Scientist: What is the starting design, and how does it sit? The target is a SPOC domain-containing protein from Amniota: MKDSERNHRTTEAEPKPLEEPKHETKKLKNLSEYAQTLQLGWNGLLVLKNSCFPTSMHILEGDQGVISSLLKDHTSGSKLTQLKIAQRLRLDQPKLDEVTRRIKQGSPNGYAVLLATQATPSGLGTEGMPTVEPGLQRRLLRNLVSYLKQKQALASGGSKGRDGTGMLYAFPPCDFSQQYLQSALRTLGKLEEEHMVIVIVRDTA

The binder is this nanobody: QLQLVESGGGLVQAGGSMRLSCAASRNVRAYVFGWHRQAPGKQRELVAKIGVTTTHYADSVKGRFTISRDNTKNTVYLQMNSLKVEDTAVYYCAAREIGGQELYWGQGTQVTVSS

Modelled complex:
């Protein structure tokens, strides 16, 4: 019972291993296929000026509640189909430190990190491709990545959801973003497909 | 697949310090880690976790416990300072792949804090 165990207790540890079965041994060919093994967080169009970029985002780390709360239309409550990334920020150490600080301040429930890859009709399943508004030109995600690499920049935009506001940061491939892709790199051997890593943080004081 | 082996537990006086180790069988850079504990008659609870760029601590251990990772030794640590009797529990190392949802668990190591 417990009369002699005031300060010392020995219990049989019951580490309940949820053995993670390797469901399939099929070879994954690229980062987009790897992303399909992750939980889908959002899909839609990234928008910069008159261009839109069909994008799928799968969860790498953080809270799914942040995604659902910040990526909803504050008026209708429906999922946002477009995310404007209007600001271009210098990709330098001070900016990386700022983003890292925001992630830490929002941990554990106020941030999420997602892998963004090119969306295709087959990759969207039954949901299909978002409608493109007149005046927007559909472009491949790799074009956005090349633009940001050329400018040595990342993109950002505000997010205004029903349950609060936040910031979205879109990183081209870089040392910072590669930290989140170590499992992908181990699985694939190399990361040749153009992609982005998305950081979503809730605004806080 | 991933195997985790905890070590470093034992008996310690209140106010003392102890460091737990969690040796991993694979490159720890591809995983995120946590320490959980289960006191007698209680549910297992998260104590600390270390993500890619963040750490998080339960309120009851903030300022006293530190989680860290040594990628070259494939080992995760929990430094426990200013130990209290209520820290007495079996401590478990847990990990999951970045992006994954399933946890791998170690066998646990007993920590007993005496007054």
């Amino acid at each position: 019972m417990k009369d002699s165990e005031r300060n010392h207790r020995t219990t049989e540890a019951e580490p309940k291993p949820l053995e993670e079965p390797k469901h399939e041994t099929k070879k994954l060919k690229n980062l987009s296929e790897y992303a399909q093994t992750l939980q889908l967080g959002w899909n839609g169009l990234l928008v910069l000026k008159n261009s839109c970029f069909p994008t799928s985002m799968h969860i790498l780390e953080g809270d799914q509640g942040v995604i659902s709360s910040l990526l909803k239309d504050h008026t209708s409550g429906s999922k946002l189909t477009q995310l404007k990334i209007a600001q271009r920020l210098r990709l330098d150490q001070p900016k990386l430190d700022e983003v890292t600080r925001r992630i830490k301040q929002g941990s554990p429930n106020g941030y999420a990190v997602l892998l963004a890859t090119q969306a295709t009709p087959s990759g969207l399943g039954t949901e299909g491709m978002p409608t493109v508004e007149p005046g927007l030109q559909r472009r491949l995600l790799r074009n956005l990545v090349s633009y940001l690499k050329q400018k040595q920049a990342l993109a950002s935009g505000g997010s205004k959801g029903r349950d609060g506001t936040g910031m979205l940061y879109a990183f081209p491939p870089c040392d910072f973003s590669q930290q989140y892709l170590q499992s992908a790199l181990r699985t694939l051997g190399k990361l040749e497909e153009e992609h982005m890593v998305i950081v979503i943080v809730r605004d806080t004081a | 697949q991933l195997q985790l082996v905890e070590s470093g537990g034992g008996l310690v006086q209140a106010g003392g310090s102890m460091r737990l180790s969690c040796a991993a069988s694979r490159n720890v850079r591809a995983y995120v880690f946590g320490w959980h504990r289960q006191a007698p008659g209680k549910q297992r609870e998260l104590v600390a976790k270390i993500g890619v760029t963040t750490t998080h601590y339960a309120d009851s251990v903030k300022g006293r416990f530190t989680i860290s990772r040594d990628n070259t030794k494939n080992t995760v640590y929990l430094q426990m300072n200013s130990l209290k009797v209520e820290d007495t529990a079996v401590y478990y190392c847990a990990a999951r792949e970045i992006g994954g949802q399933e946890l791998y668990w170690g066998q646990g190591t007993q920590v007993t804090v005496s007054s």

Colleague: Numbering runs sequentially along each chain, without an antibody scheme. In CDR1, R29 and A30 lie against the target helix bearing Q182 and S183, and R26 sits near the like-charged target R186. In CDR2, V52 and T53 meet target Y180, with V52 also reaching target E61, while T54 and H56 cover the target's I103 to P108 stretch. In CDR3, E97 pairs with target R186, I98 and G99 meet target strand residue L60, and Q101 reaches target Q39. All structures and binding changes here are computational predictions, not observations.

Scientist: What does Q101L in CDR3 do?

Colleague: It is expected to hurt badly. Glutamine hydrogen-bonds to target Q39, whereas leucine finds no lasting contact, and the pose shifts. The lost bond may help position the loop in this design.

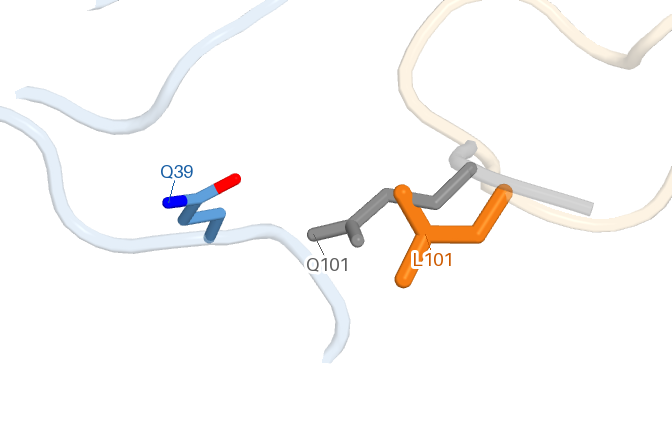
Q101L near target Q39, with the old side chain gray, the new one orange and target residues blue. Dashes in these pictures mark polar contacts in a single prediction; the text follows the consensus of the predictions, so the two can differ.

Scientist: And A30Q in CDR1 with G99F in CDR3?

Colleague: That variant is far inferior by the score. A30 fits against target Q182 and S183, and G99 makes a backbone-to-backbone hydrogen bond with target L60. The variant cannot be placed reliably. Either larger side chain could crowd a close approach.

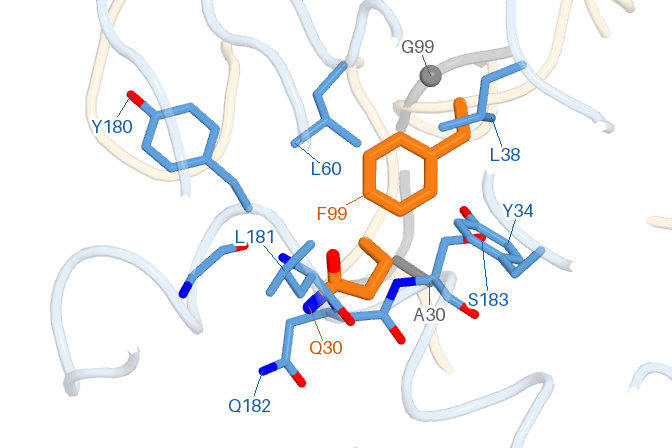
A30Q and G99F laid onto the earlier pose, with target L60, Y180, Q182 and S183.

Scientist: How about R96S in CDR3?

Colleague: The modelled interface deteriorates sharply. Arginine only grazes target L60, yet serine leaves no dependable pose. So small a contact does not explain the loss.

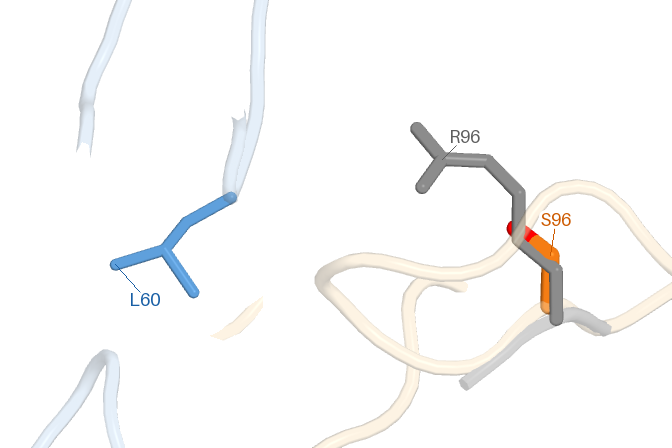
R96S laid onto the earlier pose, beside target L60.

Scientist: What happens with V28I in CDR1?

Colleague: The modelled interface improves, and this becomes the working design. Neither residue holds a contact with the target, but the pose shifts and binder Y31 now rests against target R186. The extra methylene may act indirectly, by adjusting the loop.

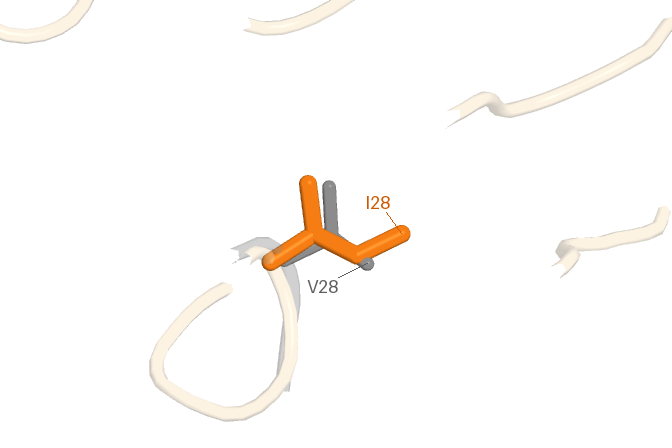
V28I, with no target residue close enough to draw.

Scientist: And A30S with K49R in CDR2?

Colleague: Together they are expected to hurt greatly. Serine loses alanine's packing against target Q182 and S183. Where K49 merely brushes target P108, arginine hydrogen-bonds to target N109 and the backbones of Q105, G106 and A205. These bonds belong to a different pose, so they are not simply additions to the existing interface.

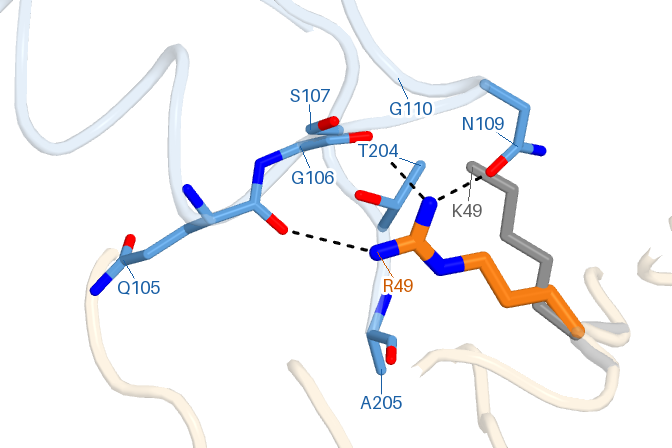
K49R with the old binder laid onto the new pose, near target Q105, G106, N109 and A205.

Scientist: What about T54E in CDR2 with E97M in CDR3?

Colleague: The pair is far inferior by the score. In the working design, T54 lies against target I103, K104, S107 and Y111, hydrogen-bonding to the tyrosine. E97 hydrogen-bonds to target S183 and forms a salt bridge with R186. The variant's placement is uncertain. Methionine cannot keep that bridge, and glutamate brings charge to a partly nonpolar patch, so either could contribute.

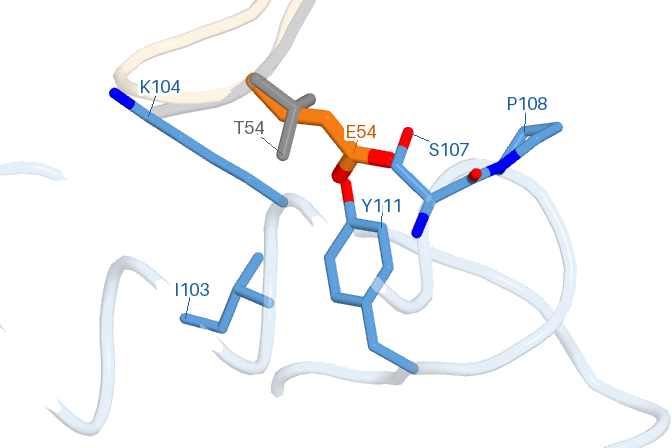
T54E laid onto the earlier pose, among target I103, K104, S107 and Y111.

Scientist: How does A30I fare with E102P in CDR3?

Colleague: The modelled interface deteriorates severely, with no trustworthy pose. Branched isoleucine may not fit where alanine meets target Q182 and S183. E102 has no regular target partner, but proline could distort its loop.

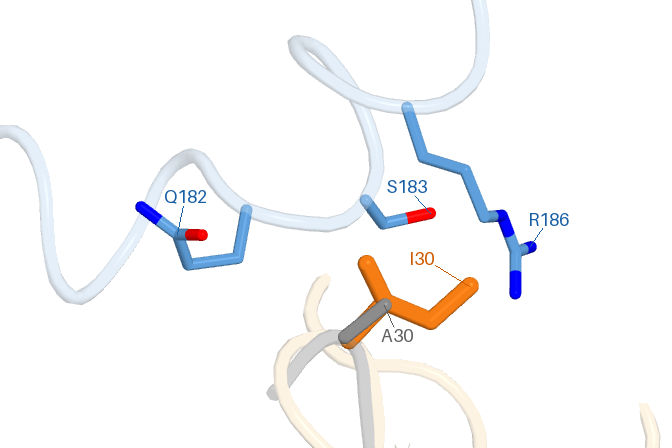
A30I laid onto the earlier pose, near target Q182, S183 and R186.

Scientist: And H56P in CDR2 with I98N in CDR3?

Colleague: They are expected to hurt a great deal. H56 leans on target P108, and I98 on target L60 and Y180, while the variant has no settled position. Asparagine probably suits that hydrophobic patch poorly, and proline restricts the backbone, but their effects cannot be separated.

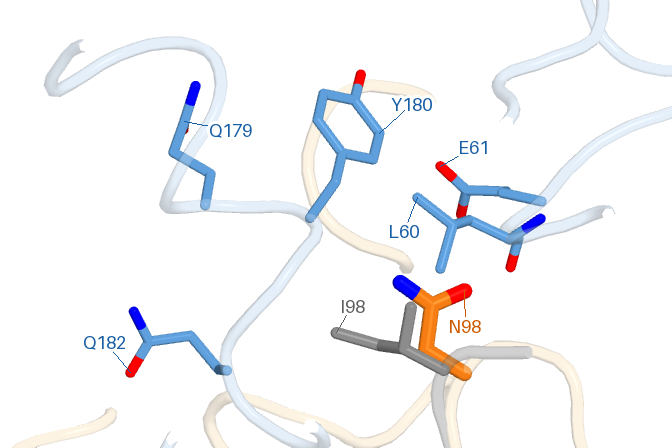
I98N laid onto the earlier pose, near target L60 and Y180.

Scientist: What comes of Y31R in CDR1 with Q101L?

Colleague: By the score, it is far inferior. Y31 both packs against and hydrogen-bonds to target R186, and Q101 bonds to target Q39. No reliable pose remains. Arginine might repel target R186, although Q101L alone is already expected to hurt the starting design.

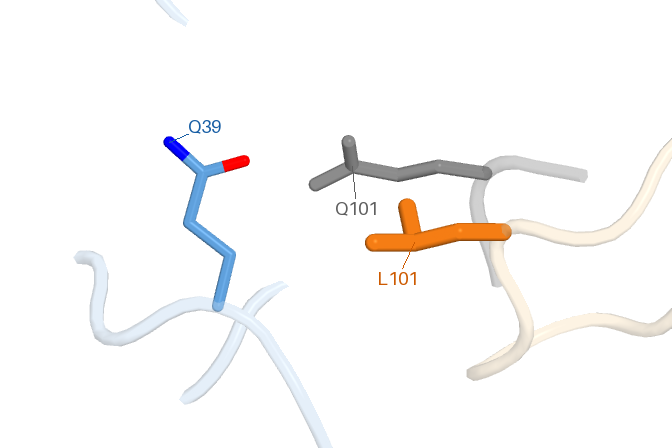
Q101L laid onto the earlier pose, beside target Q39.

Scientist: How about V32L in CDR1 with Q101K?

Colleague: This variant is superior by the score, and both mutations join the working design. Valine hardly reaches target E61, whereas the longer leucine rests against it. Lysine trades the hydrogen bond to target Q39 for packing. Binder T53 loses its packing against target Y180 but keeps its hydrogen bond. Leucine's reach may help, though neither mutation can be credited alone.

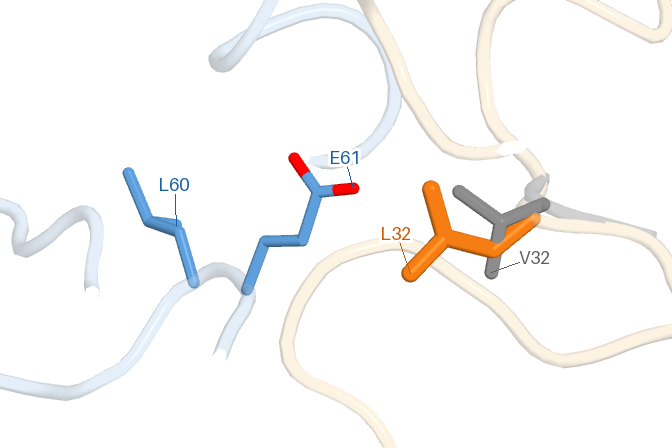
V32L beside target L60 and E61.

Scientist: And R29P in CDR1 with H56Y?

Colleague: That is inferior by the score. Proline still meets target Q182, as arginine does, and tyrosine takes histidine's place against target P108. The unchanged partners leave the decline unexplained.

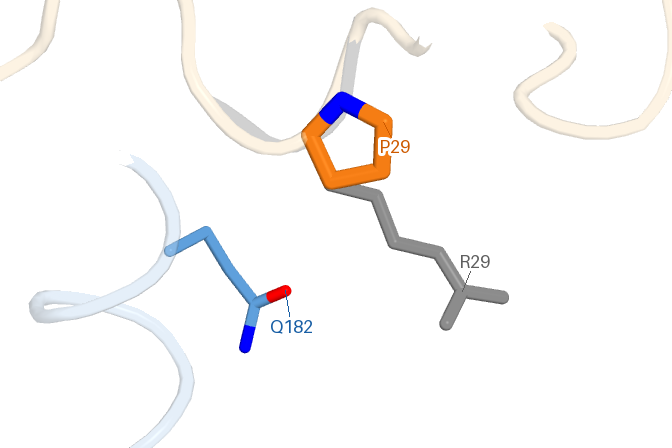
R29P beside target Q182.

Scientist: What do L32N and H56F do together?

Colleague: The modelled interface deteriorates markedly. Asparagine swaps leucine's packing against target E61 for a hydrogen bond, and phenylalanine keeps the contact with target P108. Perhaps the new bond does not repay the cost of shedding water, or histidine's polar ring matters.

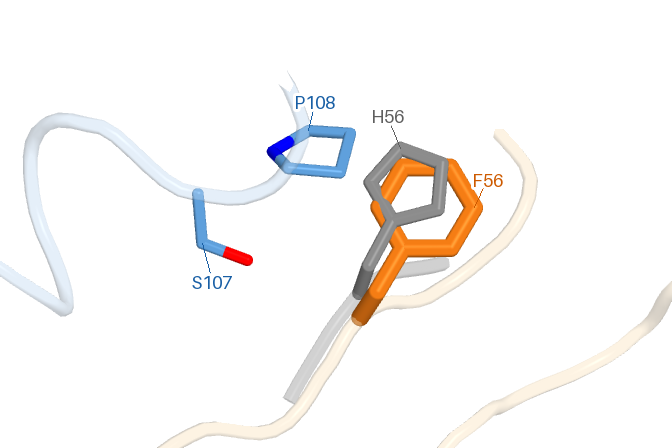
H56F near target S107 and P108.

Scientist: What about G51N in CDR2 with G99F?

Colleague: They are expected to hurt heavily. G51 just skims target E61, and G99 bonds to the backbone of target L60. The variant has no convincing placement. Glycine allows tight approaches and unusual backbone angles, which either replacement could prevent.

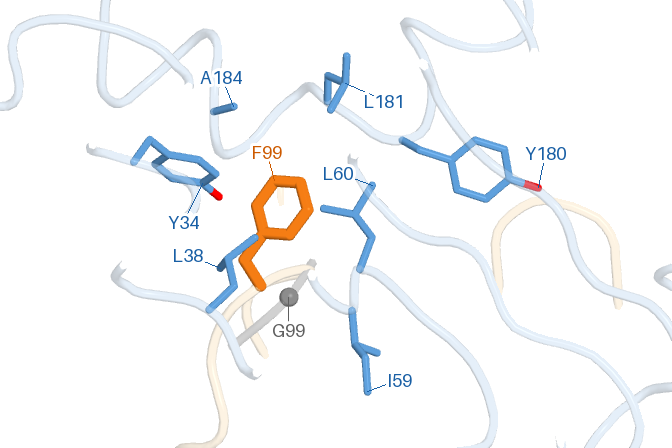
G99F laid onto the earlier pose, among target Y34, L38, L60 and Y180.

Scientist: And Y31E alone?

Colleague: It is far inferior by the score. Tyrosine offers target R186 a ring and a hydrogen bond, while glutamate leaves the pose unresolved. An opposite charge is apparently no substitute for that combination.

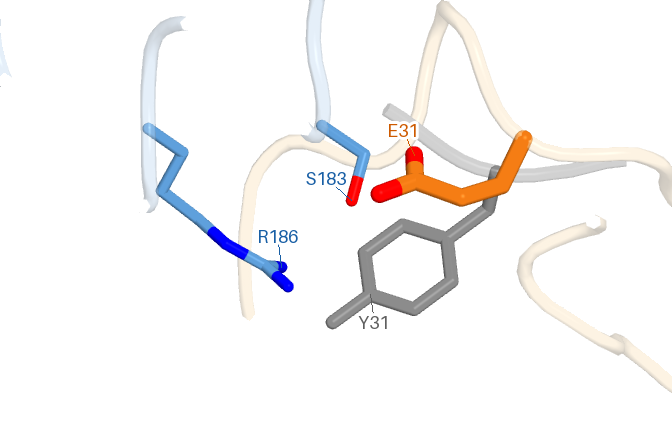
Y31E laid onto the earlier pose, near target S183 and R186.

Scientist: How does L32F fare?

Colleague: It is expected to hurt considerably. Leucine fits against target E61, but phenylalanine yields no dependable arrangement. The rigid ring may be too bulky there.

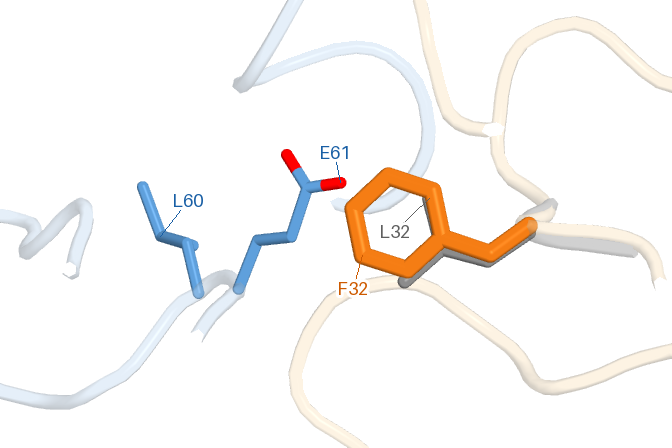
L32F laid onto the earlier pose, beside target L60 and E61.

Scientist: And L32Y?

Colleague: The modelled interface deteriorates greatly. Tyrosine keeps the packing against target E61 and adds a hydrogen bond, but the pose shifts. Although binder T53 now meets target T100, hydrogen bonds disappear from binder Y31 to target R186, from the V52 backbone to target E61, and from T54 to target Y111. Accommodating the ring seems to cost more elsewhere than it gains locally.

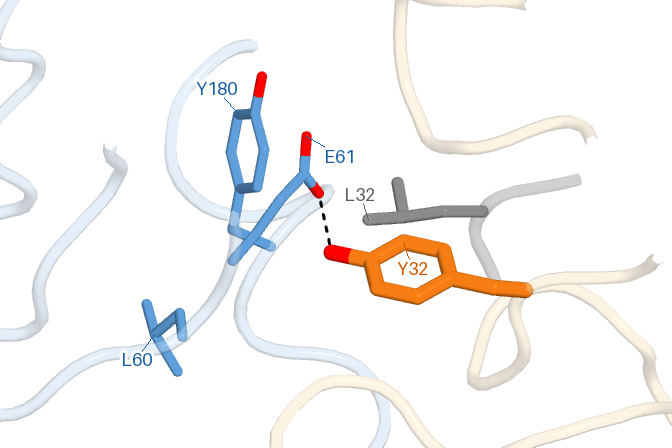
L32Y near target L60, E61 and Y180.

Scientist: What about A30V with T53P in CDR2?

Colleague: The score rates that variant far inferior. A30 sits against target Q182 and S183, and T53 hydrogen-bonds to target Y180, but with both replaced the binder cannot be positioned with confidence. Valine may crowd the helix, while proline lacks threonine's hydroxyl and could reshape CDR2. Either or both may be responsible.

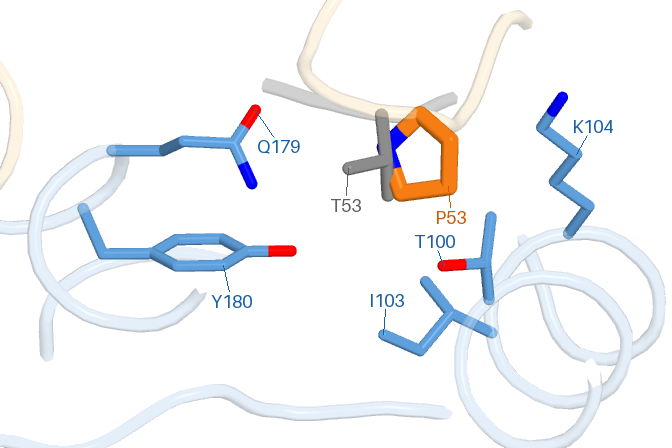
T53P laid onto the earlier pose, near target T100, I103, K104, Q179 and Y180.

Scientist: What happens with T53L and K101L?

Colleague: They are expected to help, and both enter the working design. L53 gives up threonine's hydrogen bond to target Y180 and nestles against target T100, F176 and Y180, a largely nonpolar helical surface that should suit leucine. L101 loses lysine's contact with target Q39, and the pose shifts. The new packing is a plausible source of the gain, but it is not isolated. Leucine at 101 is predicted to hurt the starting design, so here its cost may be either outweighed or altered by the other mutations.

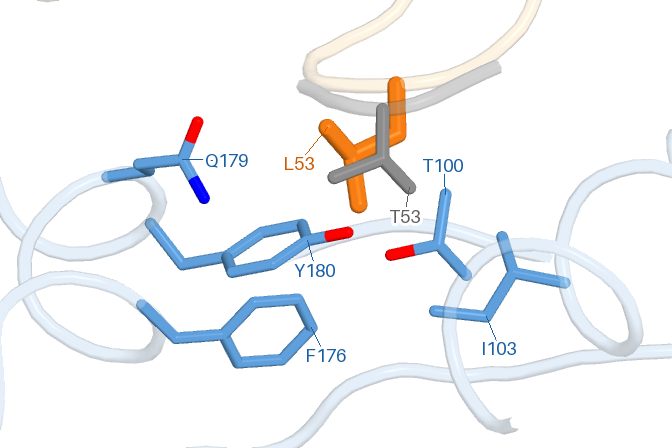
T53L among target T100, I103, F176, Q179 and Y180.

Scientist: Which design ranks highest overall?

Colleague: That last variant, which differs from the start by V28I, V32L, T53L and Q101L. It is far superior to the start by the score, and its interface is predicted with confidence. Its sequence is: QLQLVESGGGLVQAGGSMRLSCAASRNIRAYLFGWHRQAPGKQRELVAKIGVLTTHYADSVKGRFTISRDNTKNTVYLQMNSLKVEDTAVYYCAAREIGGLELYWGQGTQVTVSS

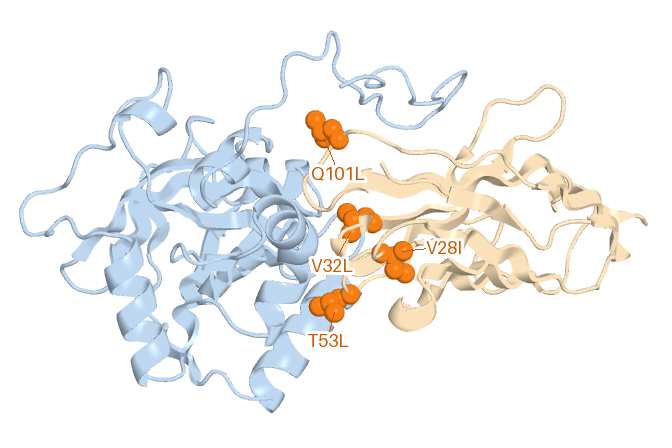
The whole final complex, with the target pale blue, the binder pale orange and the side chains that differ from the start as orange spheres.

Scientist: So what does this target want from a binder?

Colleague: The predictions favor aliphatic side chains around target Y180 and the neighboring strand: binder V52 and L53 on the helical surface, I98 against target L60 and Y180, and L32 against target E61. Backbone hydrogen bonds from binder V52 and G99 also hold that strand.

Around this core, they favor specific polar partners: glutamate at binder 97 for target S183 and R186, threonine at 54 for target Y111, and histidine at 56 beside target P108. They also favor keeping binder A30, G51 and G99 small, though the evidence for all these positions comes from paired mutations. Binder I28, Y31 and R96 are preferred over their alternatives despite lacking prominent contacts in the final pose, while the choice at 101 seems to depend on the rest of the design.

The predictions argue against aromatic rings at 32 and charged residues at 31, and every variant with a new loop proline ranks lower. Nor do they reward extra hydrogen bonds that come at the expense of existing packing or of bonds elsewhere.